Mutations in a minibinder against a Thermoflexibacter ruber repeat protein

The starting design was a three-helix, 66-residue minibinder that sat against a largely helical surface of its target, a tetratricopeptide repeat-containing protein from Thermoflexibacter ruber. All structures and binding outcomes described here came from computation, and none was measured.

Target sequence: MQKSAVNTNAYKQNYAMSSEAFYQQGLNYLHQRKYELALQSFEKALKEQTYNATIISDKAVTLFHLNRKLEALELLDQAQNLEPNNPYRYSSRAFIKEALGDLAGAIEDYQKAIALDPEDMVAYNNLGLLEEKLGYKQAAEQKFKQADDLVEKYGFAFGLEEKQEEKTQKIENQGVEKAKAKKASNKFSLSYFLSISKQVFSSKEVFQEFVSFVLKKKK

Starting design: MSEKERLRELARQFVKEMFPGAPPPNDREADLYAEGILWVEEKKGRPLDERTIRRVVAIVYYLLEQ

The predicted pose of the binder on its target:
């Protein structure tokens, strides 16, 4: 009579996976954009690690990519309740609320993220993009300026010499145009990119060398 | 866990946190984030703090989106 090949193969392949192994499998599927398989793996991981905010958040990301945005929001509520002082729990929830059309709730969550980390230039940029989408141009420009001011406050200390007025005006104009172009994508502006690059690199030459390094590796 | 492996996972975490609508980094992209962080550490001659790592990740993210 036949042996159960399923039992033999499963045990020989060591499929006795722990919750952590299921989580890693879920991440591997997520990296391959195999969202249904990632979801199944994260659900298995959560059977043992029921209140792990990181796994809950990764399941929510998976549901978002499956276009199950309300379910993703419910999980982000759980992750936020588990980690109420983590600003990125609010930024993630703000993004999903915006995708669901809850624009007031999205603004509130971005404002909470900023309150928890006043030096988070990404949160200021994201709130500005949302406010510009809503037609709050003065408020959006203020948020872009606050992001730029944080860059200047913590900016390059290595003697880079650029006209601040000209640079600020250029960044504001690019930020507004980029915000209008970005309304359907999760991107940040060219002006923000240039501003944070000045905070990392001591010179334009080192920055250009880094860009070349990244672009060569990208291919 | 090696330093590069730690930085790969840290970069995946930071991309998810900073750009929640973005596709998660695949292995090649995660390697590139980690190599970018290591490149900057070499240039500065010291490990980067968390805030600087987040900025490097955001810079690489922008370049990958081009």
């Amino acid at each position: 009579m036949q042996k159960s090949a399923v039992n033999t193969n499963a045990y020989k392949q060591n499929y006795a996976m722990s919750s952590e192994a299921f989580y890693q499998q879920g991440l591997n599927y997520l990296h391959q954009r195999k969202y249904e398989l990632a979801l199944q793996s994260f659900e298995k991981a959560l059977k043992e690690q029921t209140y792990n905010a990181t796994i809950i958040s990764d399941k929510a990301v998976t549901l978002f990519h499956l276009n199950r945005k309300l379910e993703a929001l419910e999980l982000l509520d759980q992750a936020q309740n588990l980690e109420p002082n983590n600003p990125y729990r609010y930024s993630s929830r703000a993004f999903i609320k915006e995708a669901l059309g809850d624009l007031a709730g999205a603004i509130e969550d971005y404002q909470k993220a900023i309150a928890l980390d006043p030096e988070d230039m990404v949160a200021y940029n994201n709130l500005g993009l949302l406010e510009e989408k809503l037609g709050y141009k003065q408020a959006a420009e203020q948020k872009f300026k606050q992001a730029d001011d944080l860059v200047e406050k913590y900016g390059f200390a290595f003697g880079l010499e650029e006209k601040q007025e000209e640079k600020t005006q250029k960044i504001e104009n690019q930020g507004v145009e980029k915000a209008k172009a970005k309304k359907a994508s999760n991107k940040f502006s060219l002006s923000y990119f240039l501003s944070i690059s000045k905070q990392v690199f001591s010179s334009k030459e080192v920055f250009q060398e880094f860009v070349s390094f990244v672009l060569k590796k990208k291919k | 866990m090696s330093e590069k492996e730690r930085l790969r996972e840290l970069a995946r975490q930071f991309v998810k946190e900073m750009f929640p609508g973005a596709p998660p980094p695949n292995d090649r992209e995660a390697d590139l984030y980690a190599e970018g962080i290591l490149w900057v550490e070499e240039k500065k001659g010291r490990p980067l703090d968390e805030r600087t790592i987040r900025r490097v990740v955001a810079i690489v993210y922008y370049l990958l989106e081009q």

Binder helix 1 and the loop after it lay across target H31, D58, Y88, S92 and F95. Helices 2 and 3 met the target's hydrophobic C-terminal region, including F193, V200, F210 and V214, with salt bridges to target E209 and K217 alongside. Each candidate below carried one mutation and was compared with the working design, the best one up to that point.

1. R55F, in helix 3, came out behind in the prediction and was dropped. The arginine had hydrogen-bonded to target Q199 and rested against Q199 and V200. Phenylalanine kept both neighbours and added target I196, but gave up the hydrogen bond. Other contacts also went, including the salt bridge from binder R51 to target D117, so the added hydrophobic contact may not have offset the polar losses.

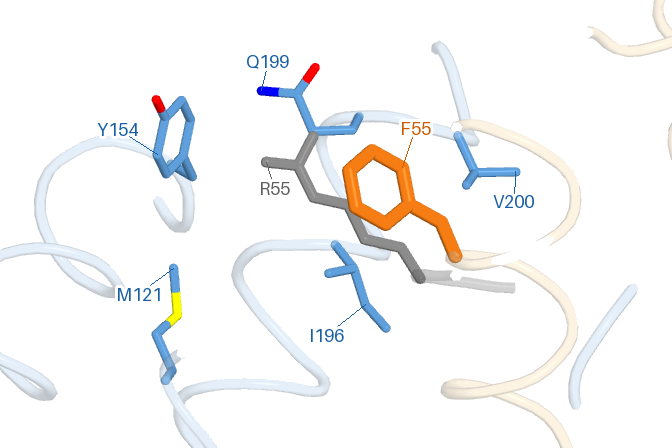
R55F near target I196, Q199 and V200, with the old side chain in gray, the new one in orange and target residues in blue. Throughout, dashed lines are the polar contacts of just the one model drawn; a bond that most other predictions lack is treated as absent in the text.

2. I59E, also in helix 3, gave a large predicted loss and was rejected. The isoleucine had sat among target F193, I196, S197, V200 and F210. With glutamate the binder could not be placed reliably, so its new contacts were unknown. The likely cause was the cost of burying a charge in a mostly nonpolar pocket.

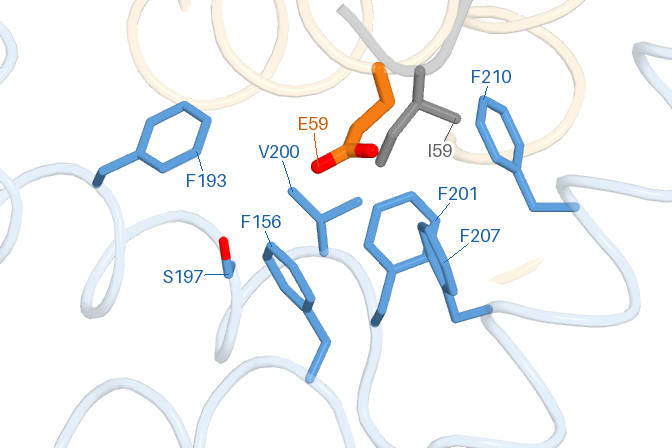
I59E with target F193, S197, V200 and F210.

3. L32A, in helix 2, left predicted binding about the same and was not kept. Leucine had lain against target V214, K217 and K218, whereas alanine only grazed K217. The bulk of this side chain appeared to contribute little.

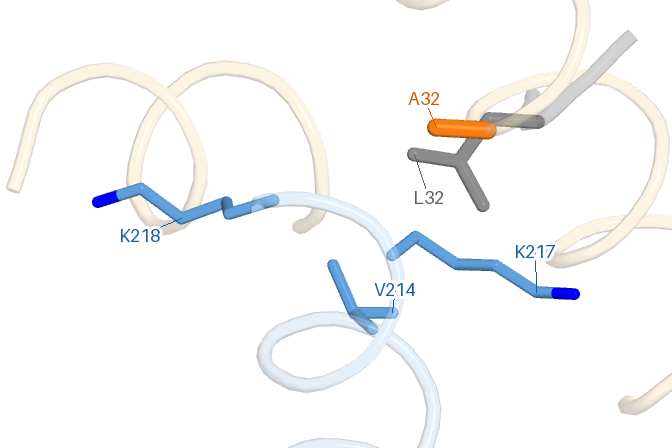
L32A beside target V214, K217 and K218.

4. V56T, in helix 3, made no clear difference to the prediction, and valine stayed. Its contact with target V200 gave way to glancing contacts between threonine and target V200 and F210, while binder T52 settled against V200. The similar branched shape of threonine may explain why its hydroxyl was tolerated.

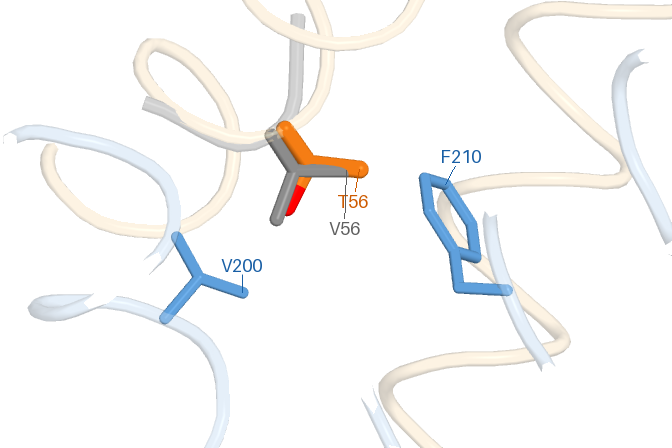
V56T beside target V200 and F210.

5. L32M came out level in the prediction, so the starting design remained the working design. Methionine kept the leucine's contacts with target K217 and K218 but not with V214. Together with the alanine result, this suggested that the position accepted nonpolar side chains of quite different sizes.

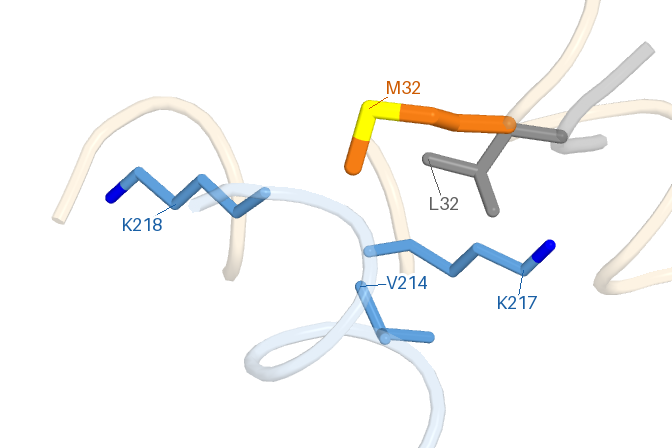
L32M with target V214, K217 and K218.

6. P20F, in the loop after helix 1, was predicted to strengthen binding and entered the working design. Proline had contacted target S92 and F95, and phenylalanine extended this to V61, Y88 and I96. The ring probably filled a largely hydrophobic hollow more completely, enough to outweigh the loss of binder R51's salt bridges and of a backbone hydrogen bond from binder A22 to target H65.

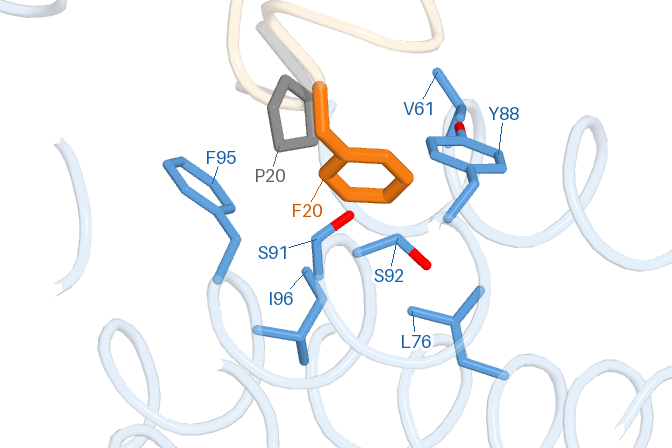
P20F among target V61, Y88, S92, F95 and I96.

7. G36I, in helix 2, was predicted to weaken binding and was discarded. Glycine had only brushed target F210 and F213. Isoleucine pressed against both and against V214, but the binder shifted, and its R28 lost a hydrogen bond to the backbone of target K219. The helices may have approached too closely here to admit a branched side chain.

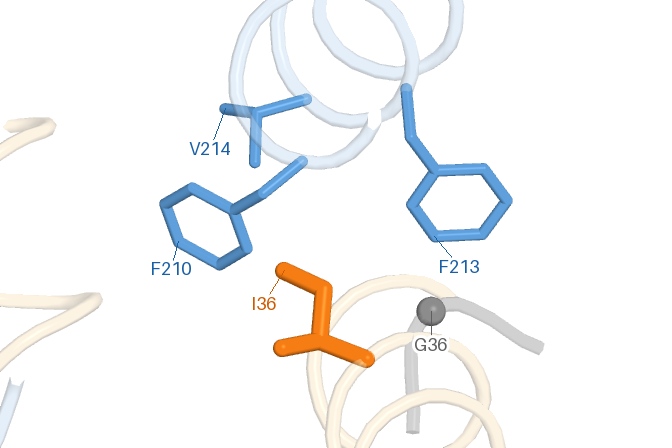
G36I facing target F210, F213 and V214.

8. E17K, in helix 1, produced a predicted loss, and glutamate was retained. Both side chains lay against target Y88, so the contacts did not explain the result. The charge reversal may have been unfavourable at longer range.

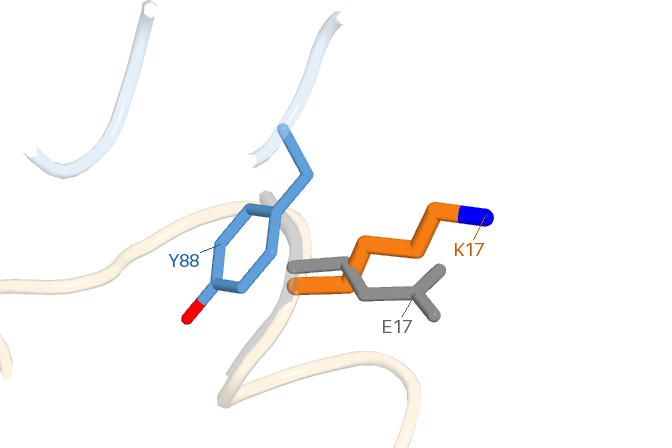
E17K next to target Y88.

9. T52V, in helix 3, left the prediction essentially unchanged and was not adopted. Threonine had made only marginal contact with target V200, and valine had no consistent partner. Exchanging a hydroxyl for a methyl group seemed to matter little at the edge of the interface.

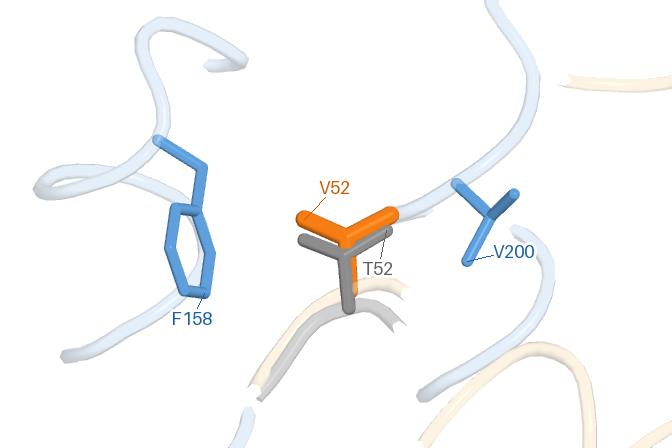
T52V with target F158 and V200.

10. L32Q fell far behind in the prediction and was rejected. In the working design, leucine had rested on target V214 and K217. Glutamine held no lasting contact, the binder moved, and binder R12 and F20 parted from target H31 and Y88, respectively. Since alanine and methionine had been tolerated, polarity was a likelier cause than size, although those candidates had been tested before P20F.

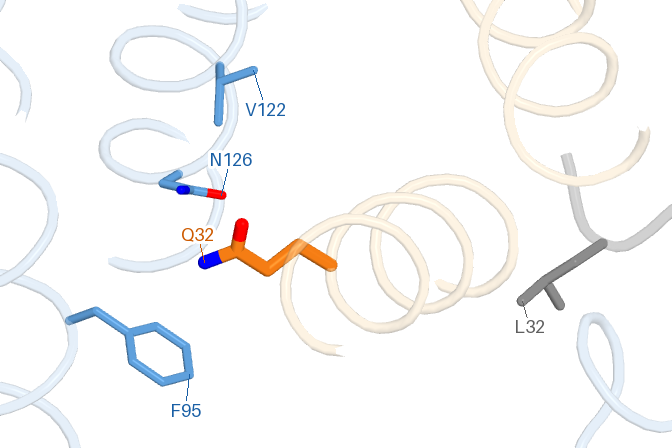
L32Q with target F95, V122 and N126, the previous binder superimposed on the new pose.

11. F19Y, in the loop after helix 1, brought neither a predicted gain nor a loss, and phenylalanine stayed. It had lacked a stable target partner in the working design, and tyrosine only skimmed target Y192. The added hydroxyl apparently had little to engage or disturb.

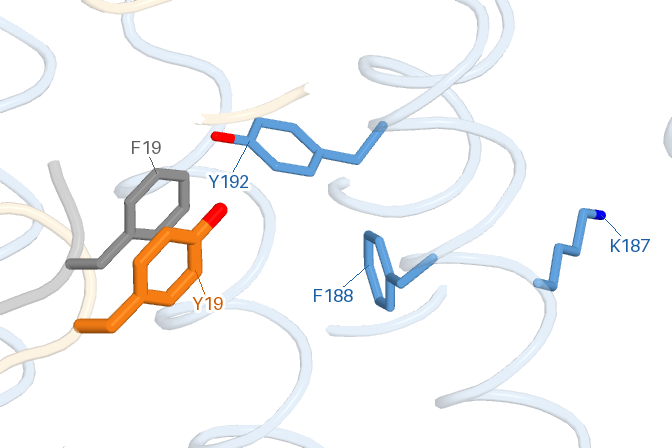
F19Y near target K187, F188 and Y192.

12. L64A, near the end of helix 3, was expected to bind about as well as the working design and was not carried forward. Leucine had contacted target K218 and formed a backbone hydrogen bond to it, while alanine scarcely reached it. These peripheral interactions appeared dispensable.

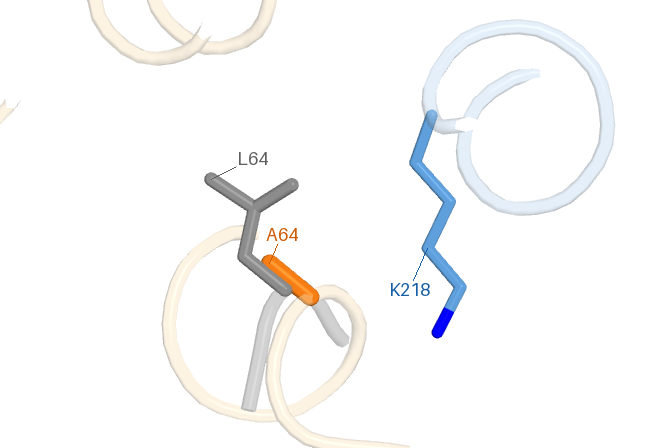
L64A next to target K218.

13. L63D, one residue earlier, was expected to be a weaker binder and was set aside. Leucine had nestled against target F193, V211 and V214. Aspartate kept only V214 of these, along with a backbone hydrogen bond to target K218, and binder V60 lost its own contact with V214. A short, charged side chain was probably a poor match for this hydrophobic patch.

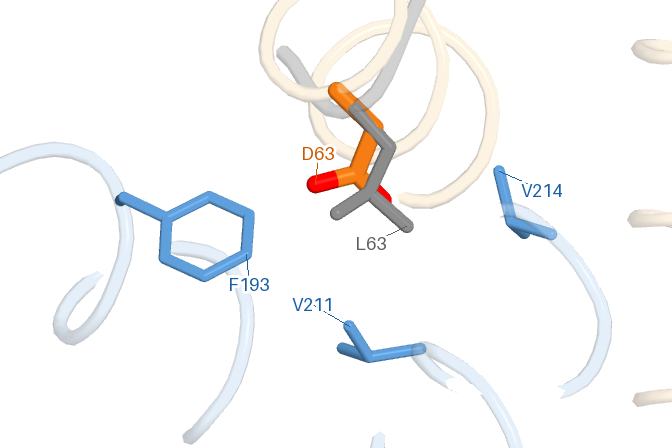
L63D with target F193, V211 and V214.

14. Y62H, in helix 3, came out ahead in the prediction and joined P20F in the working design. Tyrosine had contacted target L190 and F193, and the smaller histidine kept only F193, which did not by itself explain the gain. Elsewhere, binder F20 reached target L76 and binder R51 regained its salt bridge to target E119, so the benefit may have been indirect.

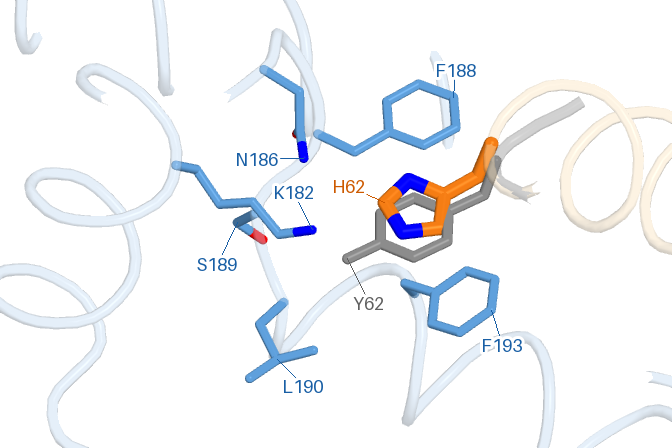
Y62H near target F188, L190 and F193.

15. R12F, in helix 1, gave a predicted gain and was kept. Arginine had leaned on target H31 and hydrogen-bonded to it. Phenylalanine covered target L27 and L30 as well as H31, which now bonded to the backbone of binder P25. Binder M18 and R54 also gained contacts with target Y88. The ring plausibly helped by burying leucine surface without leaving the histidine unpaired.

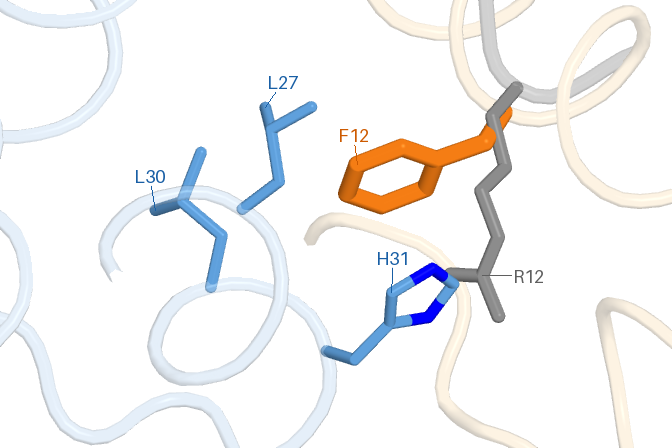
R12F facing target L27, L30 and H31.

The best design overall carried R12F/P20F/Y62H and was expected to be a much stronger binder than the starting design. Its interface was modelled with confidence. In it, binder F20 sat among target A60, V61, F64, L76, S92, F95 and I96, and binder H62 hydrogen-bonded to target Y192.

Final design: MSEKERLRELAFQFVKEMFFGAPPPNDREADLYAEGILWVEEKKGRPLDERTIRRVVAIVYHLLEQ

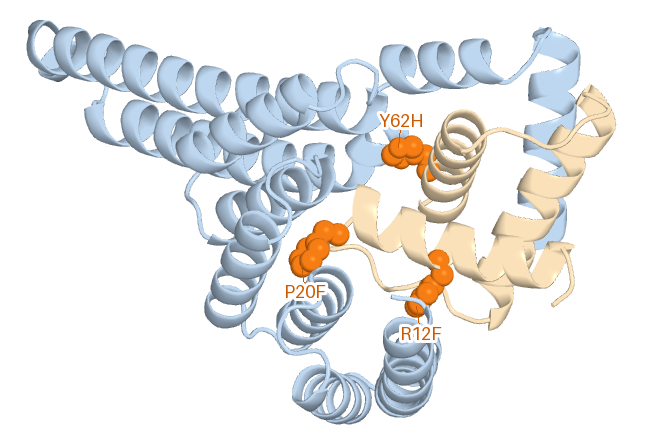
The final complex, with the target in pale blue, the binder in pale orange and the side chains changed by R12F/P20F/Y62H as orange spheres.

Against this target, the predictions favoured phenylalanine at binder position 20, in the hollow around target V61, F95 and I96, and at position 12, over target L27 and L30. Facing the target's C-terminal region, they favoured aliphatic side chains at binder positions 59 and 63 and histidine over tyrosine at 62. Position 32 appeared to need nonpolar character more than bulk. Binder W39, V40 and V60 also lined this face but were not varied, while positions 19, 52, 56 and 64 each tolerated the one substitution tried.

The changes to avoid, on the same computed evidence, were acidic residues at binder positions 59 and 63, glutamine at 32, isoleucine at 36, lysine at 17 and phenylalanine in place of the arginine at 55. Added hydrophobic bulk was favoured where it seemed to cover open nonpolar surface, and disfavoured where it displaced the binder.